# Side-chain substitutions at a minibinder interface with rubrerythrin

The target was a bacterial rubrerythrin, or possibly one domain of it. Its binding site lay across several helices, where hydrophobic side chains and glycines were bordered by lysines and other polar residues. All structures and binding effects described here were predicted by a model, and none was measured experimentally.

Target sequence: MTAEQKEQLIKSQQGELNAVLIYQRLARITKHEKGEEVFSEIAADEGKHATILKSYTNEVLKPDGKKAKVVGFLYKLLGHNFVMGLLEKGELKSIDNYEPLKNDFPKIQQIIDDELRHAAMAKSLLR

Starting minibinder, 65 residues: MKEELKKKLKELEELYYEFKEFKKDIKGSNDDPFSEILYEFLKRALDKMKEIIEELEKEIEEEEQ

The predicted pose of the binder on its target:
Amino acid sequence: MTAEQKEQLIKSQQGELNAVLIYQRLARITKHEKGEEVFSEIAADEGKHATILKSYTNEVLKPDGKKAKVVGFLYKLLGHNFVMGLLEKGELKSIDNYEPLKNDFPKIQQIIDDELRHAAMAKSLLR
Amino acid sequence: MKEELKKKLKELEELYYEFKEFKKDIKGSNDDPFSEILYEFLKRALDKMKEIIEELEKEIEEEEQ
Repeated sequence: MTAEQKEQLIKSQQGELNAVLIYQRLARITKHEKGEEVFSEIAADEGKHATILKSYTNEVLKPDGKKAKVVGFLYKLLGHNFVMGLLEKGELKSIDNYEPLKNDFPKIQQIIDDELRHAAMAKSLLR
Repeated sequence: MKEELKKKLKELEELYYEFKEFKKDIKGSNDDPFSEILYEFLKRALDKMKEIIEELEKEIEEEEQ
């Protein structure tokens, strides 16, 4: 593991922990018929991703709630569809950062597969 | 009713500046792909908040006349 790879894995681990808080907050505030279940499922998956990344980094990180607070407000102010677009693009963008790491860190393929599914789930809620 | 509208306008203005500062804080975060996307969406959100603020200011002015 290079120093650059470890730094990238730590940043991804932090991002997954913060994402747990984002999806947990959305599950609490959503009025969408399927939203609570979908956001809760994604939040659980993001926690599993953080555990996978921790197995490589051996770092203990704390979730940061600032982005969850902002995203929750955007949801209330600008609406469900605005935030679903944000989430879809965010999930797809994270794949760009994981792809270079998957050959050296094979468990990352599961994270990539989940991020594709999460992007599709967010897109499916765009009604 | 006019007083409640002015109070809501002031709250929205305070939030607008708070989010403007938060966007500034994440601008240097090139390492986090979600923050990159959030930055772009915040730009759009701030523009929309400014439009809402201006509309509320106009509504208040029209009701005072």

The binder had two helices joined by a loop. Helix 1 lay against target K66, K67, V70 and F73, while helix 2 reached target L74, F82, L86 and their neighbours. In the loop, binder D32 formed a salt bridge with target K67. Each round modified the running best and was compared with it.

## Helix 2 and the adjoining loop

Round 1 substituted F to Y at position 41, in helix 2, and was expected to hurt binding. The phenylalanine had rested against target F82, G85, L86 and K89, whereas the tyrosine kept only F82. The salt bridge from binder E36 to target K93 also disappeared. The added hydroxyl may have been awkward to accommodate on this largely nonpolar patch, and the starting design was retained.

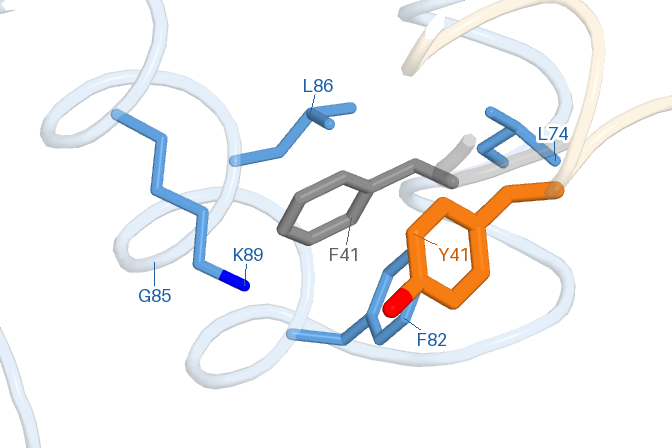
F to Y at position 41 near target F82, G85, L86 and K89, with the old side chain gray, the new one orange and target residues blue. The close-ups each come from a single predicted structure, whose polar contacts are dashed; some don't hold up in repeat predictions, and the text doesn't count them.

Round 2 combined E to Q at position 18 in helix 1 with F to W at 34, I to V at 37 and L to F at 38 in helix 2. The set was expected to help and became the running best. Binder W34 gave up target V71 but reached Y23, L87 and G90, while binder F38 added target I22, V70 and V71 to the leucine's contacts. The smaller binder V37 released target L86, and binder Q18 had no lasting partner. The larger rings plausibly filled the space between the target helices more completely, although no substitution was tested alone.

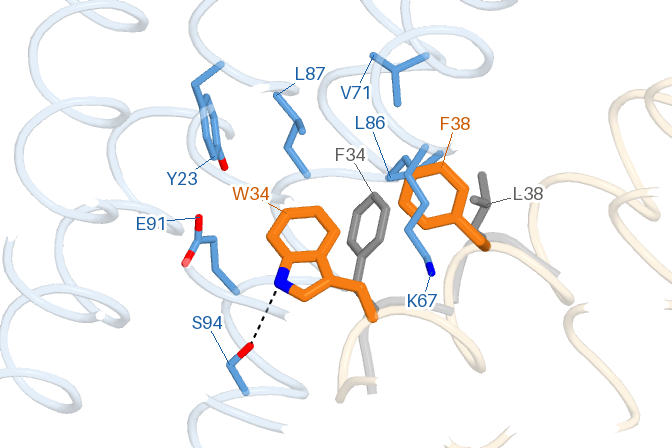
F to W at position 34 and L to F at 38, with target Y23, K67, V71, L86 and L87.

Round 3 introduced L to E at position 12, D to N at 32, A to R at 45 and M to Q at 49, which together were expected to hurt. The binder shifted, and its neutral loop residue N32 lacked the aspartate's salt bridge to target K67. Binder positions 12 and 49 lost target L77, and position 45 lost target F82. Removing the charge pair or making these nonpolar contacts polar could each have contributed.

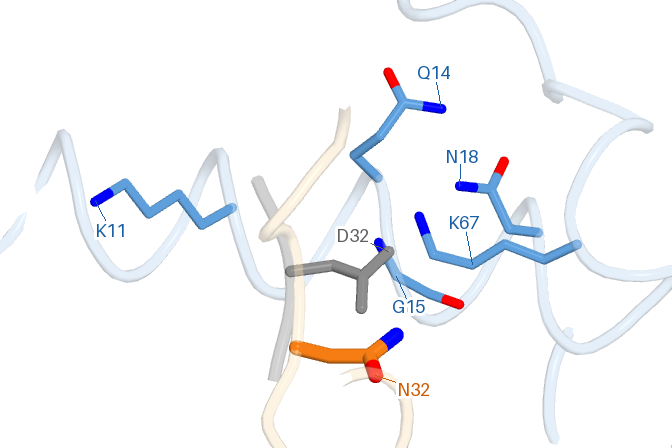
D to N at position 32, with target Q14, G15, N18 and K67.

In round 4, helix 2 received V to A at position 37, F to M at 38, F to H at 41 and R to Q at 44. These were expected to hurt greatly, and the binder could not be placed reliably. Its former F38 and F41 had both touched target L86, so a loss of hydrophobic surface there was a reasonable but unconfirmed explanation.

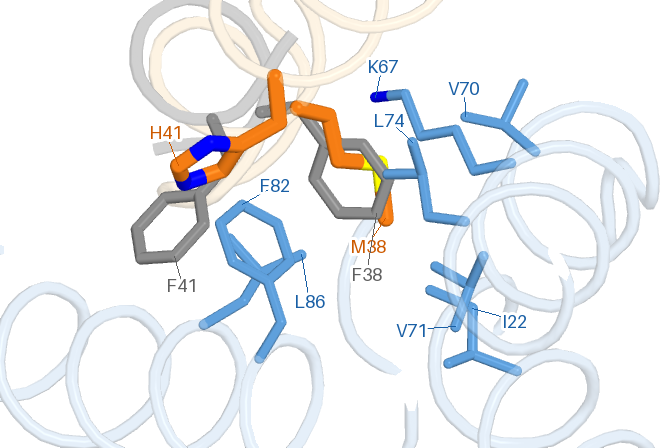
F to M at position 38 and F to H at 41, with target V70, V71, F82 and L86.

Round 5 made the substitutions D to S at position 32, V to T at 37, F to L at 41 and L to D at 42. They were expected to hurt severely and left the binding geometry uncertain. Serine removed the charge that had paired with target K67, while aspartate put a charge where leucine had grazed target V70. Neither effect could be separated from the loss of the ring at binder position 41.

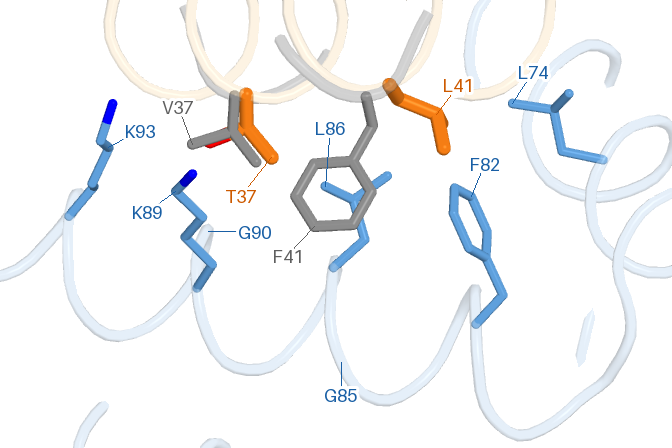
F to L at position 41 and V to T at 37, with target F82, L86, K89, G90 and K93.

Round 6 brought together P to E at position 33, S to L at 35, L to F at 42 and I to V at 52, a combination expected to hurt greatly. No dependable complex emerged. Binder P33 had touched target S12 and may have restrained the loop, and a leucine side chain could not reproduce the hydrogen bond from binder S35 to target K67. The cause remained unresolved.

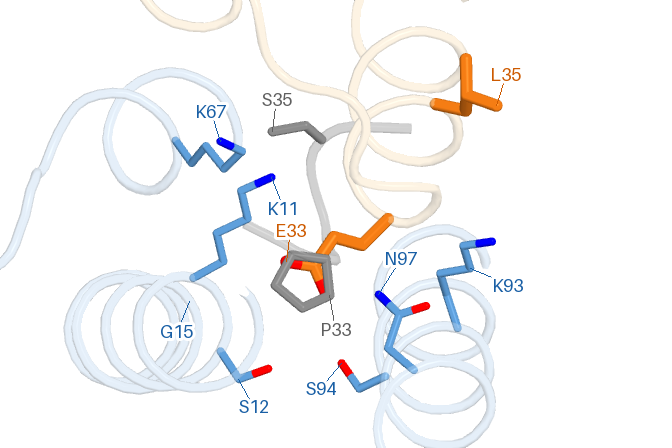
P to E at position 33 and S to L at 35, overlaid on the earlier design's pose near target S12 and K67.

For round 7, the substitutions were S to W at position 35, V to Q at 37, F to H at 41 and R to I at 44. This set was expected to hurt badly, with no trustworthy placement of the binder. Its V37 had lain against target K89, G90 and K93, and its F41 against target F82 and L86. More polar replacements may have suited these surfaces poorly, since even lysine offers a nonpolar stem.

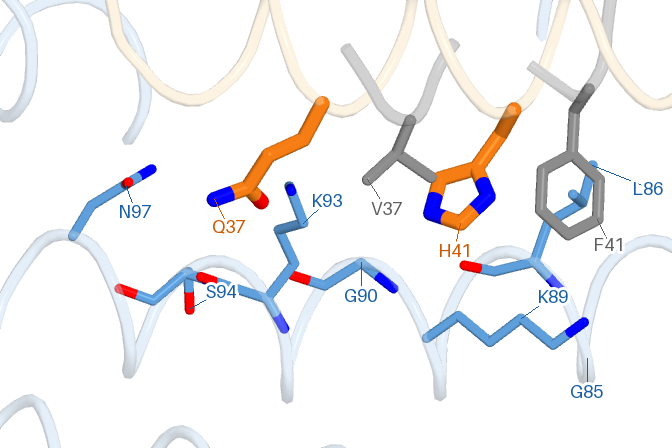
F to H at position 41 and V to Q at 37, with target L86, K89, G90 and K93.

Round 8 tested F to W at position 41 alone, and it was expected to hurt. Tryptophan kept the phenylalanine's partners and added a hydrogen bond to the backbone of target F82. However, binder W34 lost target K67 and L86, and binder F38 lost target I22. The larger ring appeared to fit at the expense of packing further along the helix.

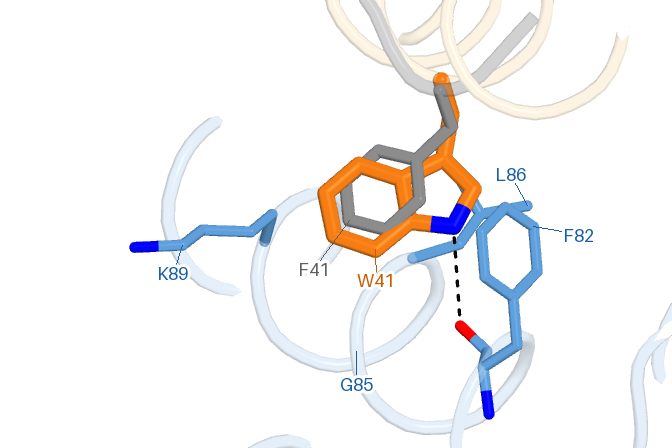
F to W at position 41, with target F82, G85, L86 and K89.

## Helix 1 and the neighbouring contacts

Round 9 changed L to F at position 15, P to Y at 33, S to W at 35 and F to Q at 38. Expected to hurt, these substitutions also produced a different binding arrangement. Binder position 15 moved from target F73 to L77 and L78, and position 33 from target S12 to L86. Binder W35 and Q38 made no persistent contact. Losing the broadly engaged ring at 38 may have encouraged the rearrangement.

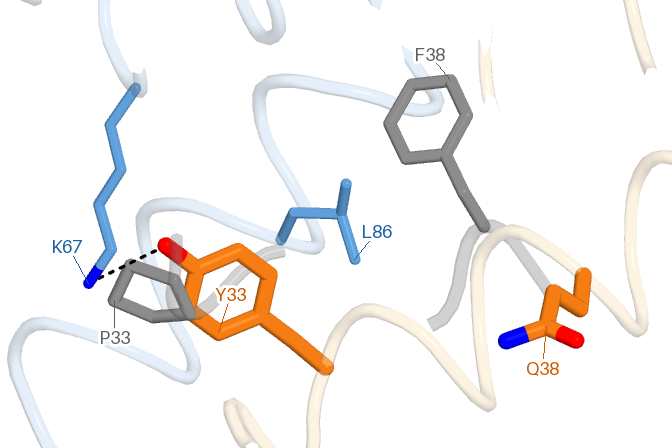
P to Y at position 33 and F to Q at 38 near target K67 and L86, with the old binder overlaid on the new pose.

Round 10 comprised F to N at position 22, D to L at 32, S to R at 35 and L to K at 42, and was expected to hurt greatly. Binder F22, D32 and S35 had all engaged target K67. Removing an acid and adding positive charges near that lysine was probably unfavourable, but the modelled complex was too uncertain to show it.

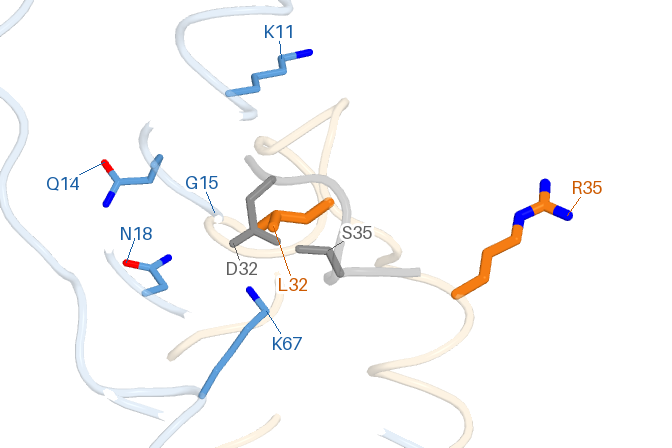
D to L at position 32 and S to R at 35, overlaid on the earlier design's pose near target N18 and K67.

In round 11, F to W at position 22, P to M at 33, R to E at 44 and Q to A at 65 were together expected to hurt. Binder W22 left target K66 and K67 for K69 and F73, keeping V70. Binder M33 extended beyond target S12 to S94, N97 and Y98, binder E44 stayed on target F82, and the terminal alanine had no regular partner. These mixed changes did not identify a cause.

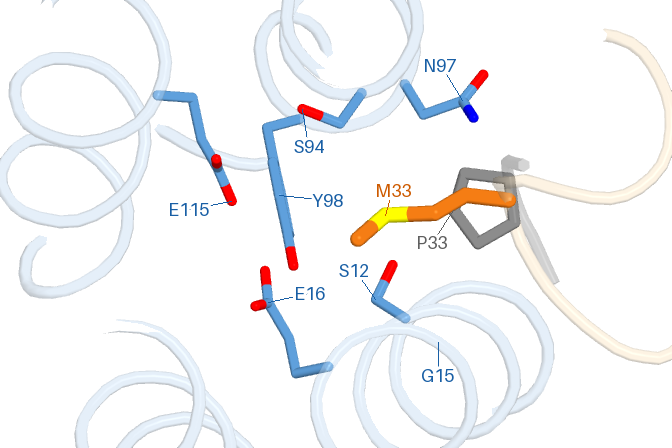
P to M at position 33, with target S12, S94, N97 and Y98.

Round 12 substituted L to A at position 15, in helix 1. It was expected to help, and the variant replaced the round 2 design as the running best. Alanine still touched target F73, while binder F41 gained target L74 and V83. The smaller side chain may have let the helices settle more favourably, outweighing a lost salt bridge between binder D31 and target K67 and the approach of binder R44 to the similarly charged target K89.

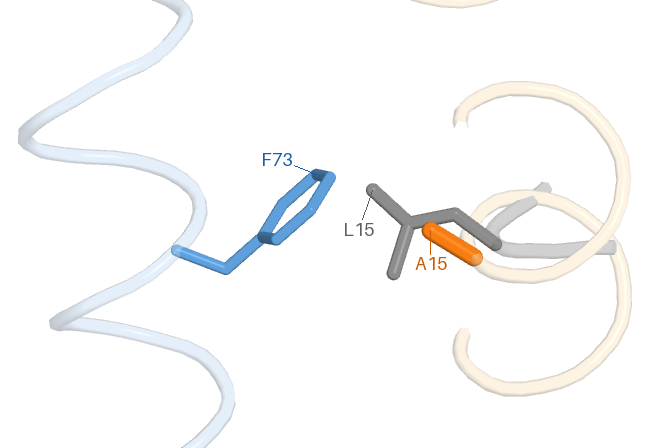
L to A at position 15, with target F73.

Round 13 isolated F to W at position 22, which was expected to hurt. As in round 11, the ring exchanged target K66 and K67 for K69 and F73. Binder A15 lost target F73 and binder F19 lost target V70, although binder D25 gained a salt bridge to target K66. Tryptophan apparently disturbed the seating of helix 1, which may also have contributed to the round 11 result.

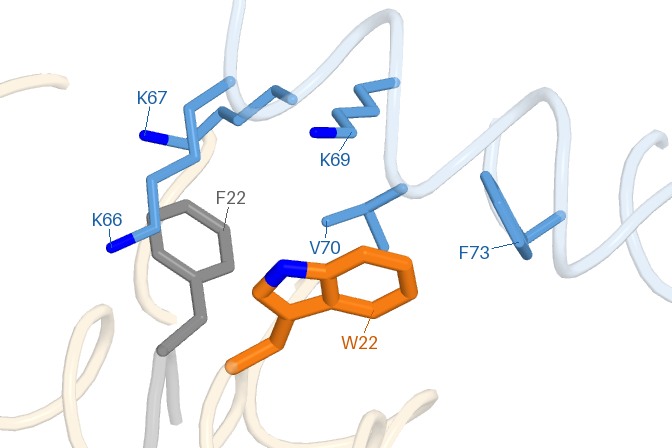
F to W at position 22, with target K66, K67, K69, V70 and F73.

## The hydrophobic centre and its polar margins

Round 14 examined F to T at position 41, a substitution expected to hurt. Threonine retained target F82 and L86 but no longer reached L74 or V83, and binder M49 also lost target L74. With the tyrosine and tryptophan results, this suggested that the site favoured a nonpolar side chain of about phenylalanine's size.

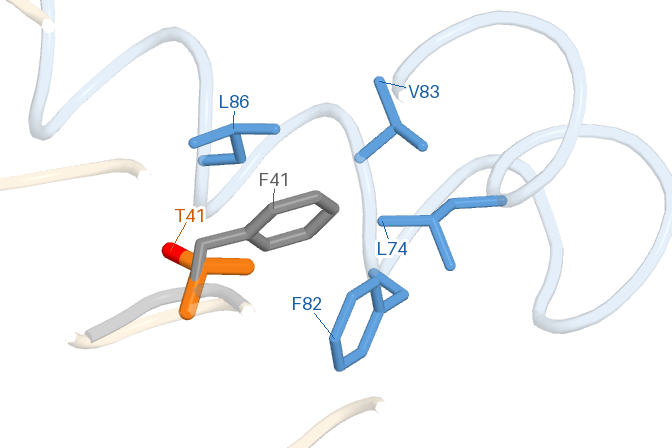
F to T at position 41, with target L74, F82, V83 and L86.

Round 15 combined F to Y at positions 38 and 41, K to F at 48 and E to I at 55, and was expected to hurt severely. Binder Y38 lost target V70 and V71, while binder Y41 lost target L74 and V83 but hydrogen-bonded to the backbone of target G85. Binder F48 stayed on target L78, and position 55 remained unengaged. New polar contacts seemed not to compensate for the disturbed hydrophobic packing.

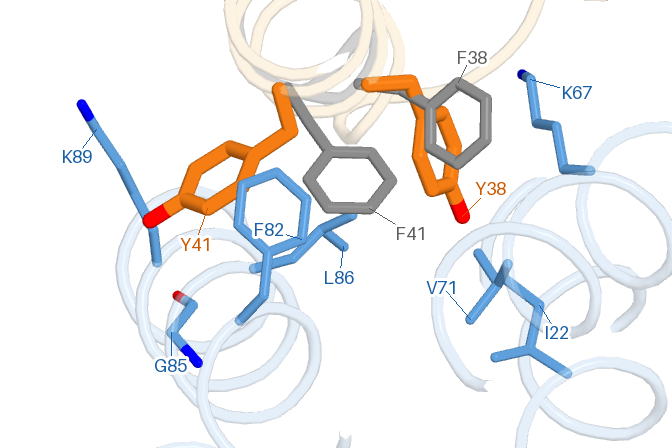
F to Y at positions 38 and 41, with target I22, K67, F82, G85 and L86.

The substitutions of round 16 were N to D at position 30, D to E at 31, F to L at 41 and L to R at 42. They were expected to hurt greatly and yielded no reliable geometry. Leucine removed the central ring, and arginine introduced charge near the nonpolar target V70 and L74. Either was a plausible liability, although the loop changes could also have mattered.

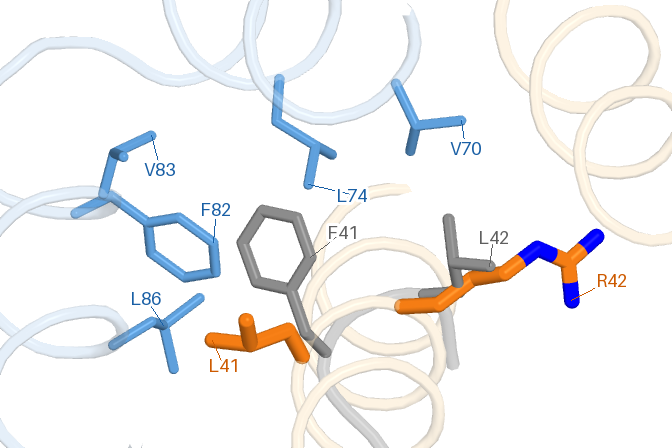
F to L at position 41 and L to R at 42, with target V70, L74, F82, V83 and L86.

Round 17 introduced E to K at position 4, P to M at 33, S to K at 35 and R to E at 44. Together they were expected to help, and all were carried forward. Where proline had touched only target S12, binder M33 also met target G15, E16, S94 and Y98 and formed a hydrogen bond between its backbone and that of target K11. Unlike proline, methionine has a backbone NH to donate. Binder E44 lay against target F82 and removed the like-charge pairing with target K89, while binder K4 and K35 had no stable partners. Better loop packing and reduced repulsion were both plausible contributors, but neither was isolated.

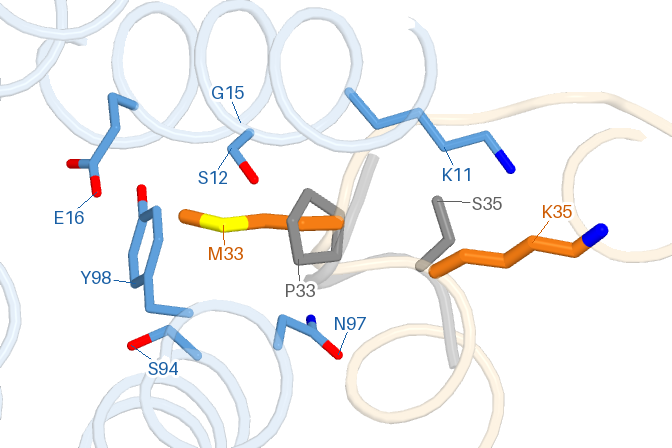
P to M at position 33 and S to K at 35, with target K11, S12, G15, E16, S94 and Y98.

In round 18, L to G at position 12, F to P at 22, F to Y at 38 and F to L at 41 were expected to hurt greatly. The binder's position could not be established. Glycine and proline may have destabilised helix 1, besides removing side chains that had covered target F73, L77 and V70, and both central phenylalanines were replaced at the same time.

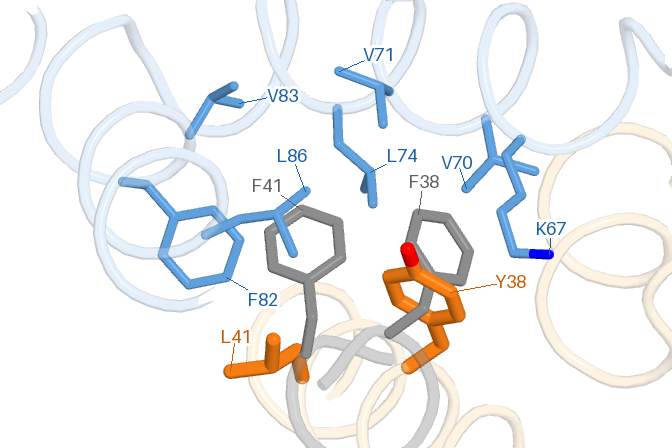
F to L at position 41 and F to Y at 38, overlaid on the earlier design's pose near target V70, L74, F82 and L86.

Round 19 joined F to W at position 22, K to H at 23, F to T at 41 and E to A at 63. The set was expected to hurt severely, and the binder adopted another orientation. Its W22 lost target K66 and K67, its T41 lost target V83 and L86, and positions 23 and 63 stayed unengaged. The substitutions at 22 and 41 had each been unfavourable alone, so their costs may have accumulated.

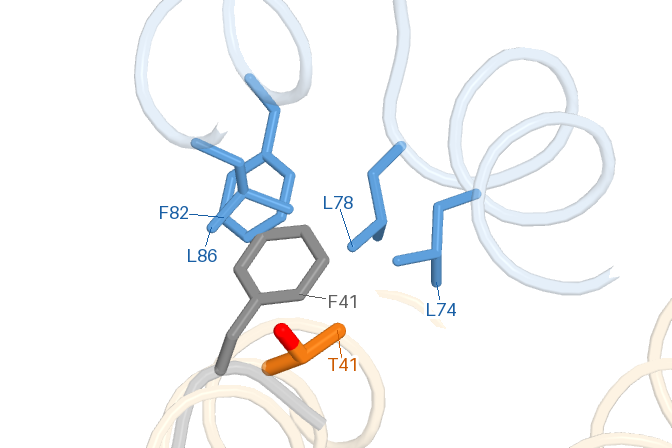
F to T at position 41 near target L74, L78, F82 and L86, with the old binder overlaid on the new pose.

## The interface as a whole

The best design overall came from round 17 and included the substitutions of rounds 2 and 12. Relative to the start, these changes were expected to help binding greatly, and the interface was predicted with confidence.

Final sequence: MKEKLKKKLKELEEAYYQFKEFKKDIKGSNDDMWKEVFYEFLKEALDKMKEIIEELEKEIEEEEQ

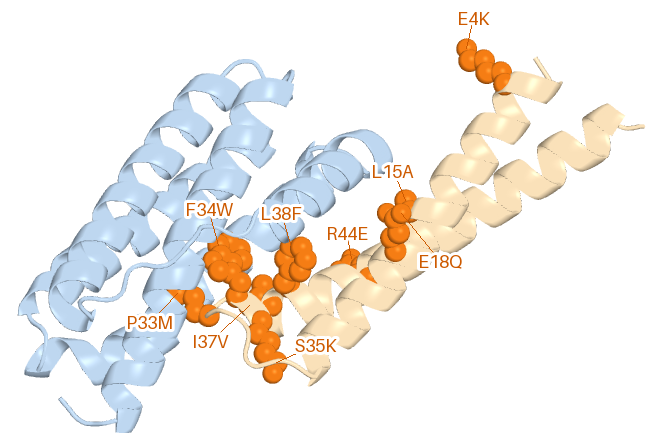
The final complex, with the target pale blue, the binder pale orange and side chains that differ from the start as orange spheres.

The predictions favoured an aromatic face on helix 2, gathered around target L86. Binder W34 lay against target G15, A19, L87 and G90, binder F38 covered target V70 and V71, and binder F41 met target L74, F82 and V83. The evidence was most direct at position 41, where phenylalanine was preferred to tyrosine, tryptophan and threonine. Binder W34, F38 and the compact V37 were supported as part of a group.

On helix 1, the predictions favoured a small alanine at 15 against target F73 and phenylalanine over tryptophan at 22. Evidence from combined substitutions also supported nonpolar residues at binder positions 12, 45 and 49, an aspartate at 32 paired with target K67, methionine at 33, and glutamate at 44 near target K89.

The changes to avoid, on these predictions, were polar or resized replacements for the central phenylalanines, charge at binder position 42, loss of the acid at 32, and helix-breaking residues in helix 1, although the last three were seen only alongside other substitutions. An added hydrogen bond was not expected to repay a loss of hydrophobic fit.